The starting design was a 123-residue nanobody set against a helical face of the cell division protein ZapA from Thermotoga.

Target sequence: MKKKVSVRLGKRVYNLITDEDTEIVRRTIERIEKDFKRYEEYVDEVGIDHILFVMLANAVLENMKMAEKIRELKKKISYVLKDGEDVP

Starting nanobody: QVQLQESGGGLVQAGGSLRLSCTASGRTFSLFAMGWFRQAPGKEREFVATVSSSGSSTDYADSVKGRFTISRDNAKNTVYLQMNSLKPEDTAVYYCAAAIPLDRVGLYLAAYWGQGTQVTVSS

Structure prediction before any mutation:
Amino acid sequence: MKKKVSVRLGKRVYNLITDEDTEIVRRTIERIEKDFKRYEEYVDEVGIDHILFVMLANAVLENMKMAEKIRELKKKISYVLKDGEDVP
Amino acid sequence: QVQLQESGGGLVQAGGSLRLSCTASGRTFSLFAMGWFRQAPGKEREFVATVSSSGSSTDYADSVKGRFTISRDNAKNTVYLQMNSLKPEDTAVYYCAAAIPLDRVGLYLAAYWGQGTQVTVSS
Repeated sequence: MKKKVSVRLGKRVYNLITDEDTEIVRRTIERIEKDFKRYEEYVDEVGIDHILFVMLANAVLENMKMAEKIRELKKKISYVLKDGEDVP
Repeated sequence: QVQLQESGGGLVQAGGSLRLSCTASGRTFSLFAMGWFRQAPGKEREFVATVSSSGSSTDYADSVKGRFTISRDNAKNTVYLQMNSLKPEDTAVYYCAAAIPLDRVGLYLAAYWGQGTQVTVSS
């Protein structure tokens, strides 16, 4: 069932419509609000669009680093399984 | 909005020294990390040095470490680049930038740029 969740960033309110699990949504919103607070004092100088881009860049870079680590771990697991298969 | 103006460029002999200044308009200079970048003809703009908003942390390109020093005076809304032991390879237009640091060390959003000042180092 879809529900509405509101997020306030400075003077702007954003409305999300989602059927995601309530707990993951809550943690997502908390993370967004925490990250915005770190950059909030820049908003009046550079505009909220620049701050949203900074937050996006931070999140995407984190995602790419985590994806890289997952790929490396999967490669190591495959190598270990191949060594086990070589034993008759 | 911040406006940046560089000064102090010129012609200098190899081995010489030059000090660049960049003055910012407005009340918000102390919010930004400040940086120097340079661009030689036909090349991409490259990083030279950064200084944190408080002045407590600095970083340099490997090609200038030990020769260049970045500093700032928040009371005067000014960032400096002291360039010593200059080489012909340092010839470029030098740009000042005001930037927001991202979470990863060494990554910035450059929000404002100056117009640049020419530095020419003769051999």

The structures and binding changes described here, however plausible, were computed and never measured. Residues are numbered sequentially along each chain, without an antibody numbering scheme.

The binder's Q1, V2, T28 and Y112 hydrogen bonded to target E45, while L31 and F32 of CDR1 lay against target Y42. CDR3 covered the rest of the site: I100 rested on target Y39, Y42 and V46, D103 formed a salt bridge with target R38, and L102, R104 and L109 reached the stretch from target H50 to L61.

Trial 1 made the CDR3 substitution A111V, at an alanine that only grazed target V46. Computed binding went up, and the variant became the running best. The valine packed against V46, its extra methyl groups probably filling a nonpolar gap.

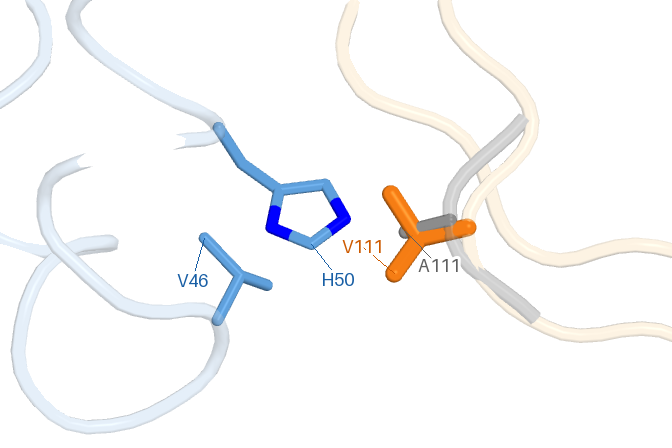
A111V beside target V46 and H50, with the old side chain gray, the new one orange and target residues blue. Each close-up shows one of several predicted models, with close polar atoms joined by dashes; some don't hold up in repeat predictions, and the text doesn't count them.

Trial 2 combined L102Y and D103H. The leucine had lain against target V54 and N58, and the aspartate had paired with target R38 and hydrogen bonded to Y39 and N58. Computed binding fell sharply, and the pair was discarded. No reliable pose emerged, so lost charge pairing and crowding by tyrosine remained only possible explanations.

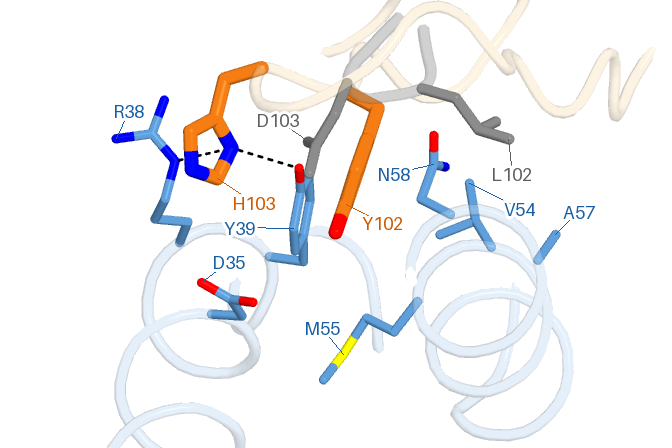
L102Y and D103H with target residues including R38, Y39, V54 and N58.

In trial 3, L102F replaced the same leucine, and V111I lengthened the side chain resting on target V46. Computed binding went down, and neither was kept. The phenylalanine now met target A57 and the isoleucine target H50, suggesting that one or both were too large for their former places.

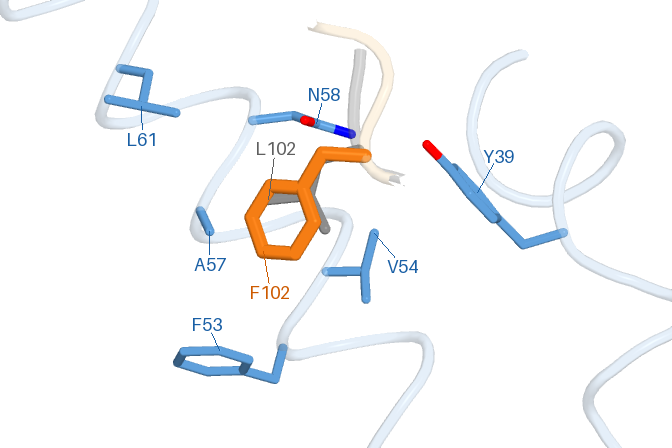
L102F with target residues including V54, A57 and N58.

Trial 4 introduced L107F at a CDR3 leucine that brushed target L61. Computed binding stayed about level, and leucine was retained. The ring did pack against L61, but the added contact brought no evident benefit.

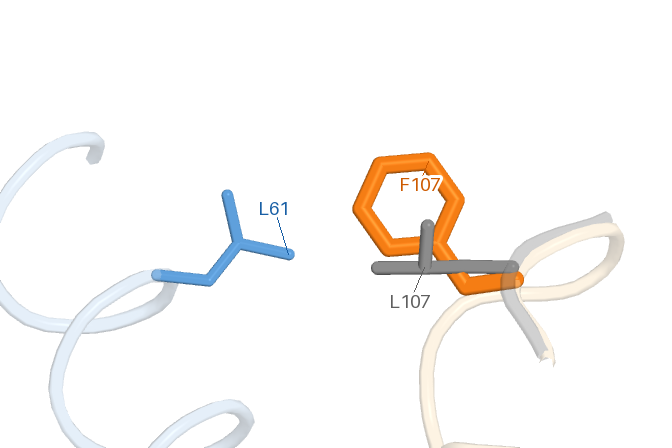
L107F beside target L61.

Trial 5 tested F32L, replacing the CDR1 ring that lay across target Y42, E45 and V46. This lowered computed binding, so phenylalanine stayed. Leucine packed only against Y42, and binder V2 and Y112 each lost a hydrogen bond to target E45. The broad ring probably both covered this patch and steadied the contacts around it.

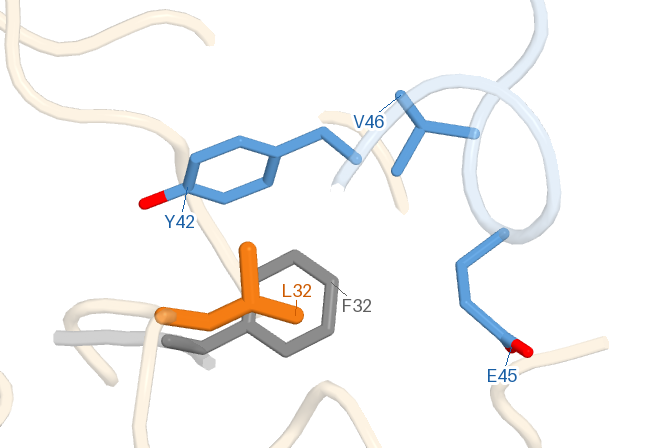
F32L with target Y42, E45 and V46.

Trial 6 paired T28S in CDR1 with R104F in CDR3. The threonine had packed against and hydrogen bonded to target E45, while the arginine sat near the positive charge of target K65. Computed binding rose, and both substitutions entered the running best. Serine preserved the E45 contacts, and phenylalanine settled against target N58, L61, E62 and K65. Exchanging charge repulsion for packing on leucine and the carbon stems of polar side chains was a likely benefit, although neither substitution was tested alone.

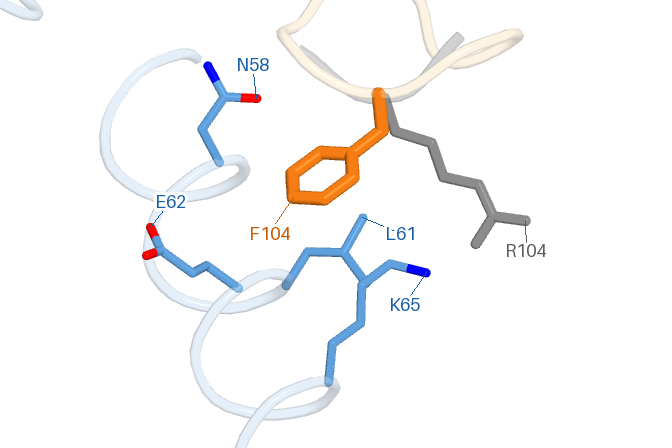
R104F with target N58, L61, E62 and K65.

Trial 7 made S28D and F32V, altering the serine bonded to target E45 and the ring spanning target Y42, E45 and V46. A large drop in computed binding ruled the pair out. The variant could not be placed with confidence, but aspartate may have repelled E45, and valine may have covered too little of the patch.

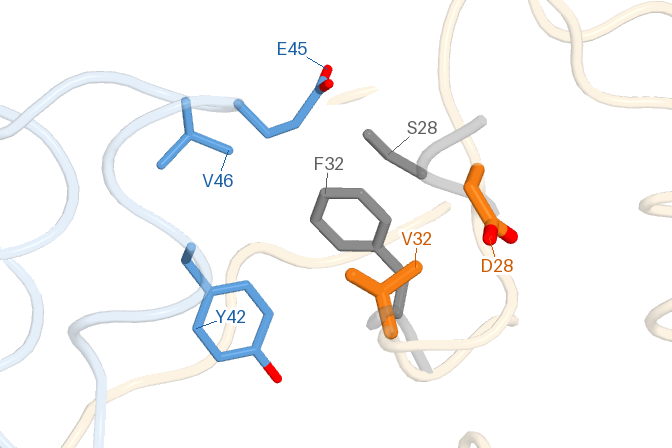
S28D and F32V laid onto the earlier design's pose, with target Y42, E45 and V46.

In trial 8, F32I and F104V replaced two rings, one on the target's Y42 patch and the other around its L61. Computed binding went far down, and both rings were retained. Isoleucine packed only against target V46, valine scarcely reached target L61 and K65, and binder Q1, V2 and S28 lost their hydrogen bonds to target E45. The smaller, branched side chains seemed unable to span these surfaces, though their separate costs were unknown.

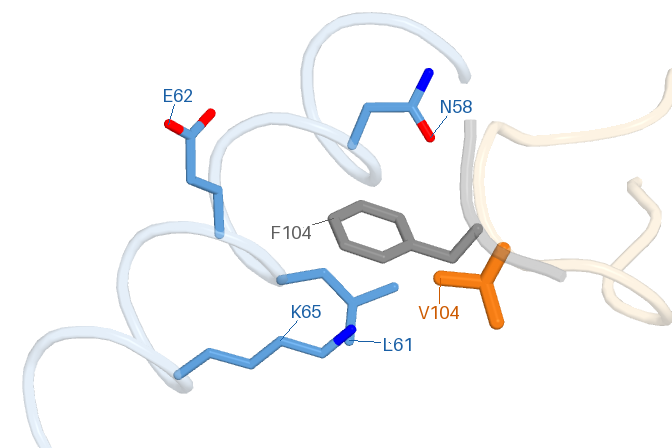
F104V with target N58, L61, E62 and K65.

Trial 9 made L102N alone, at the leucine lying on target V54 and N58. Computed binding dropped steeply, leaving the running best as it was. Asparagine only skimmed target R38, Y39 and V54. Farther away, binder Q1 and V2 lost their bonds to target E45, and binder F32 came off target Y42. An amide without good hydrogen-bond partners may have been costly to bury here, shifting the whole binder.

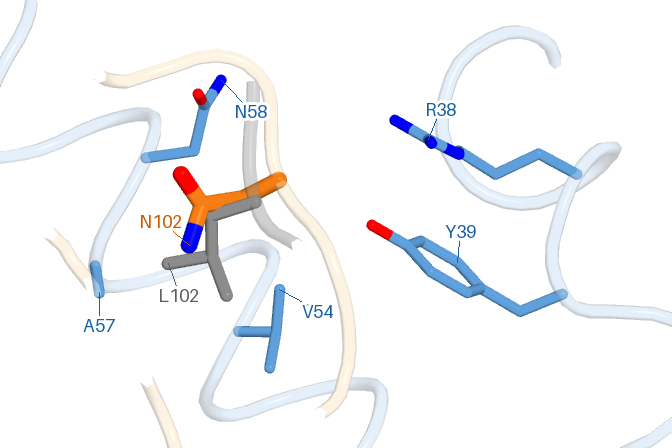
L102N with target R38, Y39, V54, A57 and N58.

Trial 10 combined S28T, beside target E45, with L109I, at a CDR3 leucine resting on target H50, F53 and V54. Computed binding declined, and the pair was set aside. Threonine made the same contacts as serine, whereas isoleucine lost H50, and binder I100 moved from target V46 to V54. The contacts pointed to a poorer fit for isoleucine, which branches nearer the backbone, without excluding a cost from threonine.

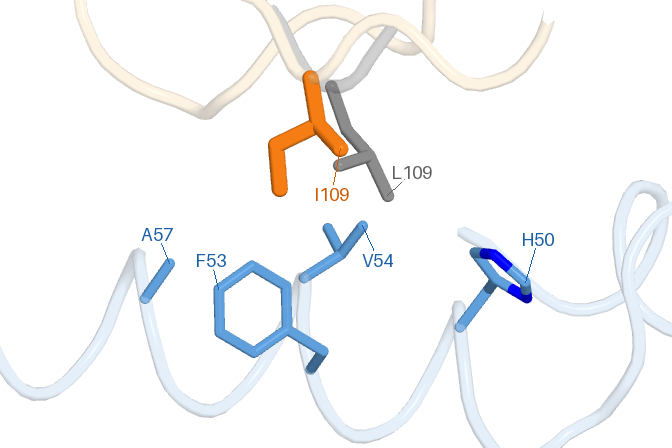
L109I with target H50, F53, V54 and A57.

Trial 11 repeated L107F, with the leucine still just touching target L61 but S28 and F104 now present in the binder. This time computed binding fell a long way, and leucine again stayed. F107 packed against target A57, N58 and L61 and made a backbone hydrogen bond to N58. Meanwhile binder L102 lost its packing on N58, and binder D103 lost hydrogen bonds to target Y39 and N58. With F104 already on this surface, a second ring plausibly rearranged the loop at the expense of better contacts.

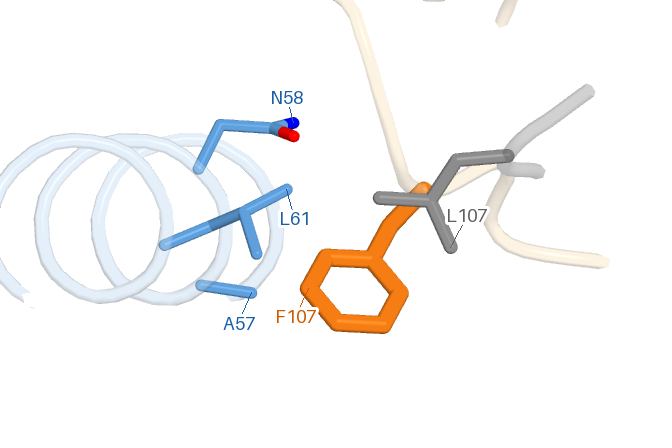
L107F with target A57, N58 and L61.

Trial 12 introduced A33T in CDR1 and A99L in CDR3, where neither alanine had a lasting contact with the target. Computed binding went up, and both were carried forward. Neither new residue engaged the target steadily, and binder V111 lost a contact with target H50, so the contacts did not explain the gain. An effect on loop shape was possible.

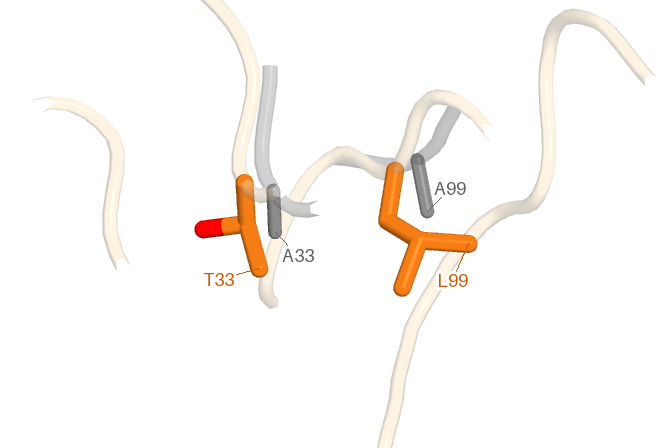
A33T and A99L, with no target residue near enough to be drawn.

In trial 13, S28A removed the hydroxyl bonded to target E45, and L107I reshaped the leucine grazing target L61. Computed binding was essentially unchanged, and neither was adopted. Alanine still lay against E45, and isoleucine stayed at the fringe of L61. The serine's hydrogen bond therefore seemed dispensable, unless the two substitutions offset each other.

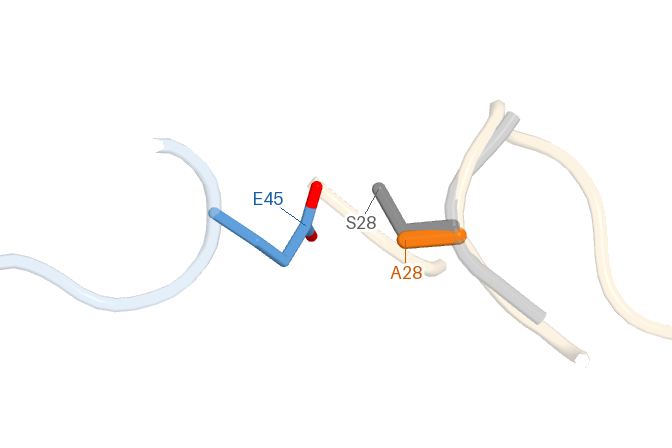
S28A beside target E45.

Trial 14 joined L102D, at the leucine on target V54 and N58, with F104Q, at the ring on target N58, L61, E62 and K65. Computed binding went down heavily, and the variant was dropped. Aspartate made a backbone hydrogen bond to target Y42, glutamine found no stable partner, and binder D103 lost hydrogen bonds to target Y39 and N58. A charge beside nonpolar V54, the missing ring, or both probably displaced the loop.

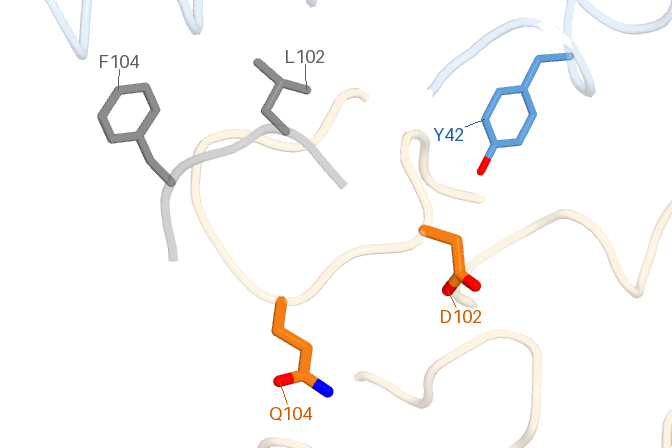
L102D and F104Q with target Y42, the old binder laid onto the new pose.

Trial 15 made P101R and L107G in CDR3, where the proline had lightly touched target Y39 and Y42, and the leucine target L61. Computed binding held roughly steady, and the running best stood. Arginine brushed Y39, and glycine made no lasting contact. Binder F104 shifted from target N58 to A57, while binder L102 lost its packing on N58 and D103 its bond to target Y39. The contacts did not reveal why these losses were tolerated.

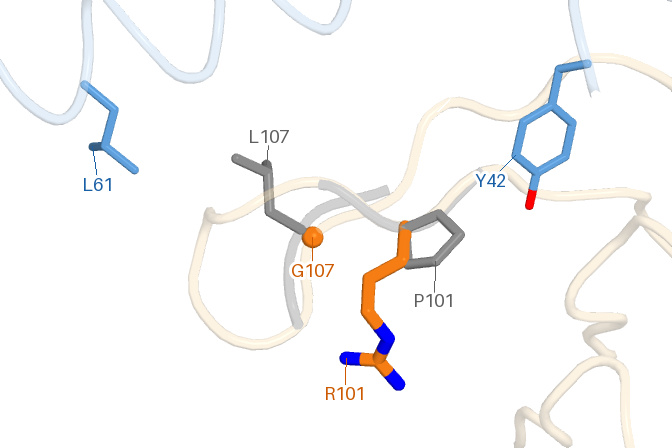
P101R and L107G with target Y42 and L61.

Trial 16 combined L102G, removing the side chain on target V54 and N58, with V105P, at a CDR3 position without a regular target partner. Computed binding increased, and both were kept. Glycine only grazed target Y39, V54 and N58, and the new proline made no steady contact. Binder P101 gained a backbone hydrogen bond to Y39, while binder L109 came off V54. Glycine permits unusual backbone angles and proline restricts them, so together they may have favored a better-fitting turn without burying a polar or bulky side chain.

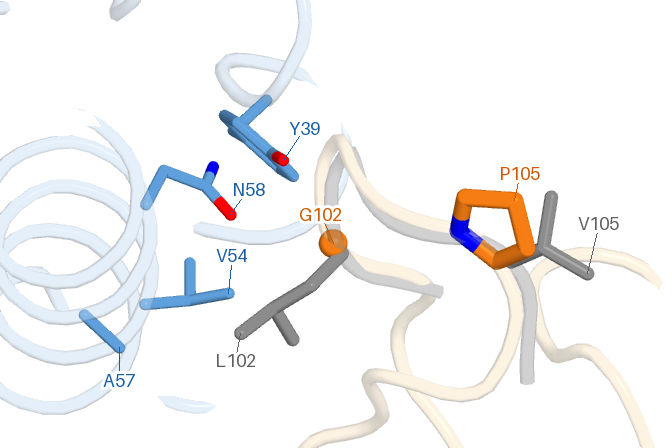
L102G and V105P with target Y39, V54, A57 and N58.

This variant was the best overall, carrying T28S, A33T, A99L, L102G, R104F, V105P and A111V. Its computed binding was far above that of the starting design, and its interface was predicted with confidence.

Final nanobody: QVQLQESGGGLVQAGGSLRLSCTASGRSFSLFTMGWFRQAPGKEREFVATVSSSGSSTDYADSVKGRFTISRDNAKNTVYLQMNSLKPEDTAVYYCAALIPGDFPGLYLAVYWGQGTQVTVSS

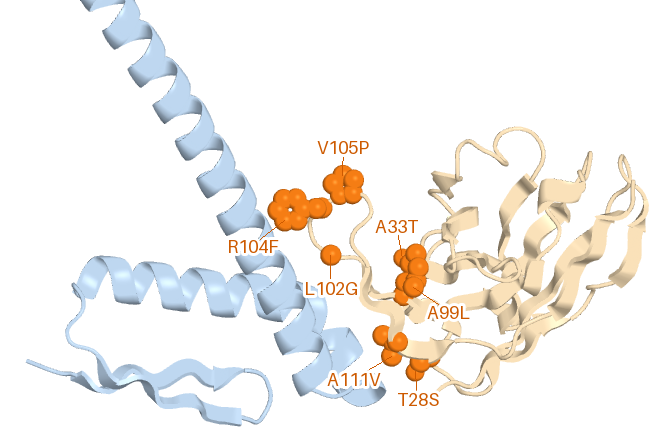
The final complex, with the target pale blue, the binder pale orange and side chains that differ from the start as orange spheres.

The predictions favored a binder that covered the target's nonpolar patches while keeping polar anchors beside them. Phenylalanine suited binder position 32, over target Y42 and V46, and position 104, over target L61 and its neighbors. Aliphatic side chains served between them, with I100 on target Y39, Y42 and V46, V111 on V46, and L109 on target H50 and F53. The polar anchors were binder D103, facing target R38, Y39 and N58, the backbones of L31 and P101, bonded to the two target tyrosines, and Q1, S28 and Y112 around target E45, although alanine appeared acceptable at 28. Position 102 accommodated leucine, and glycine did better when accompanied by proline at 105.

The predictions disfavored smaller side chains at 32 and 104, polar or aromatic ones at 102, and a ring at 107 once 104 carried one. On the weaker evidence of paired substitutions, they also argued against replacing D103, using isoleucine at 109, or placing like charges beside target E45 and K65.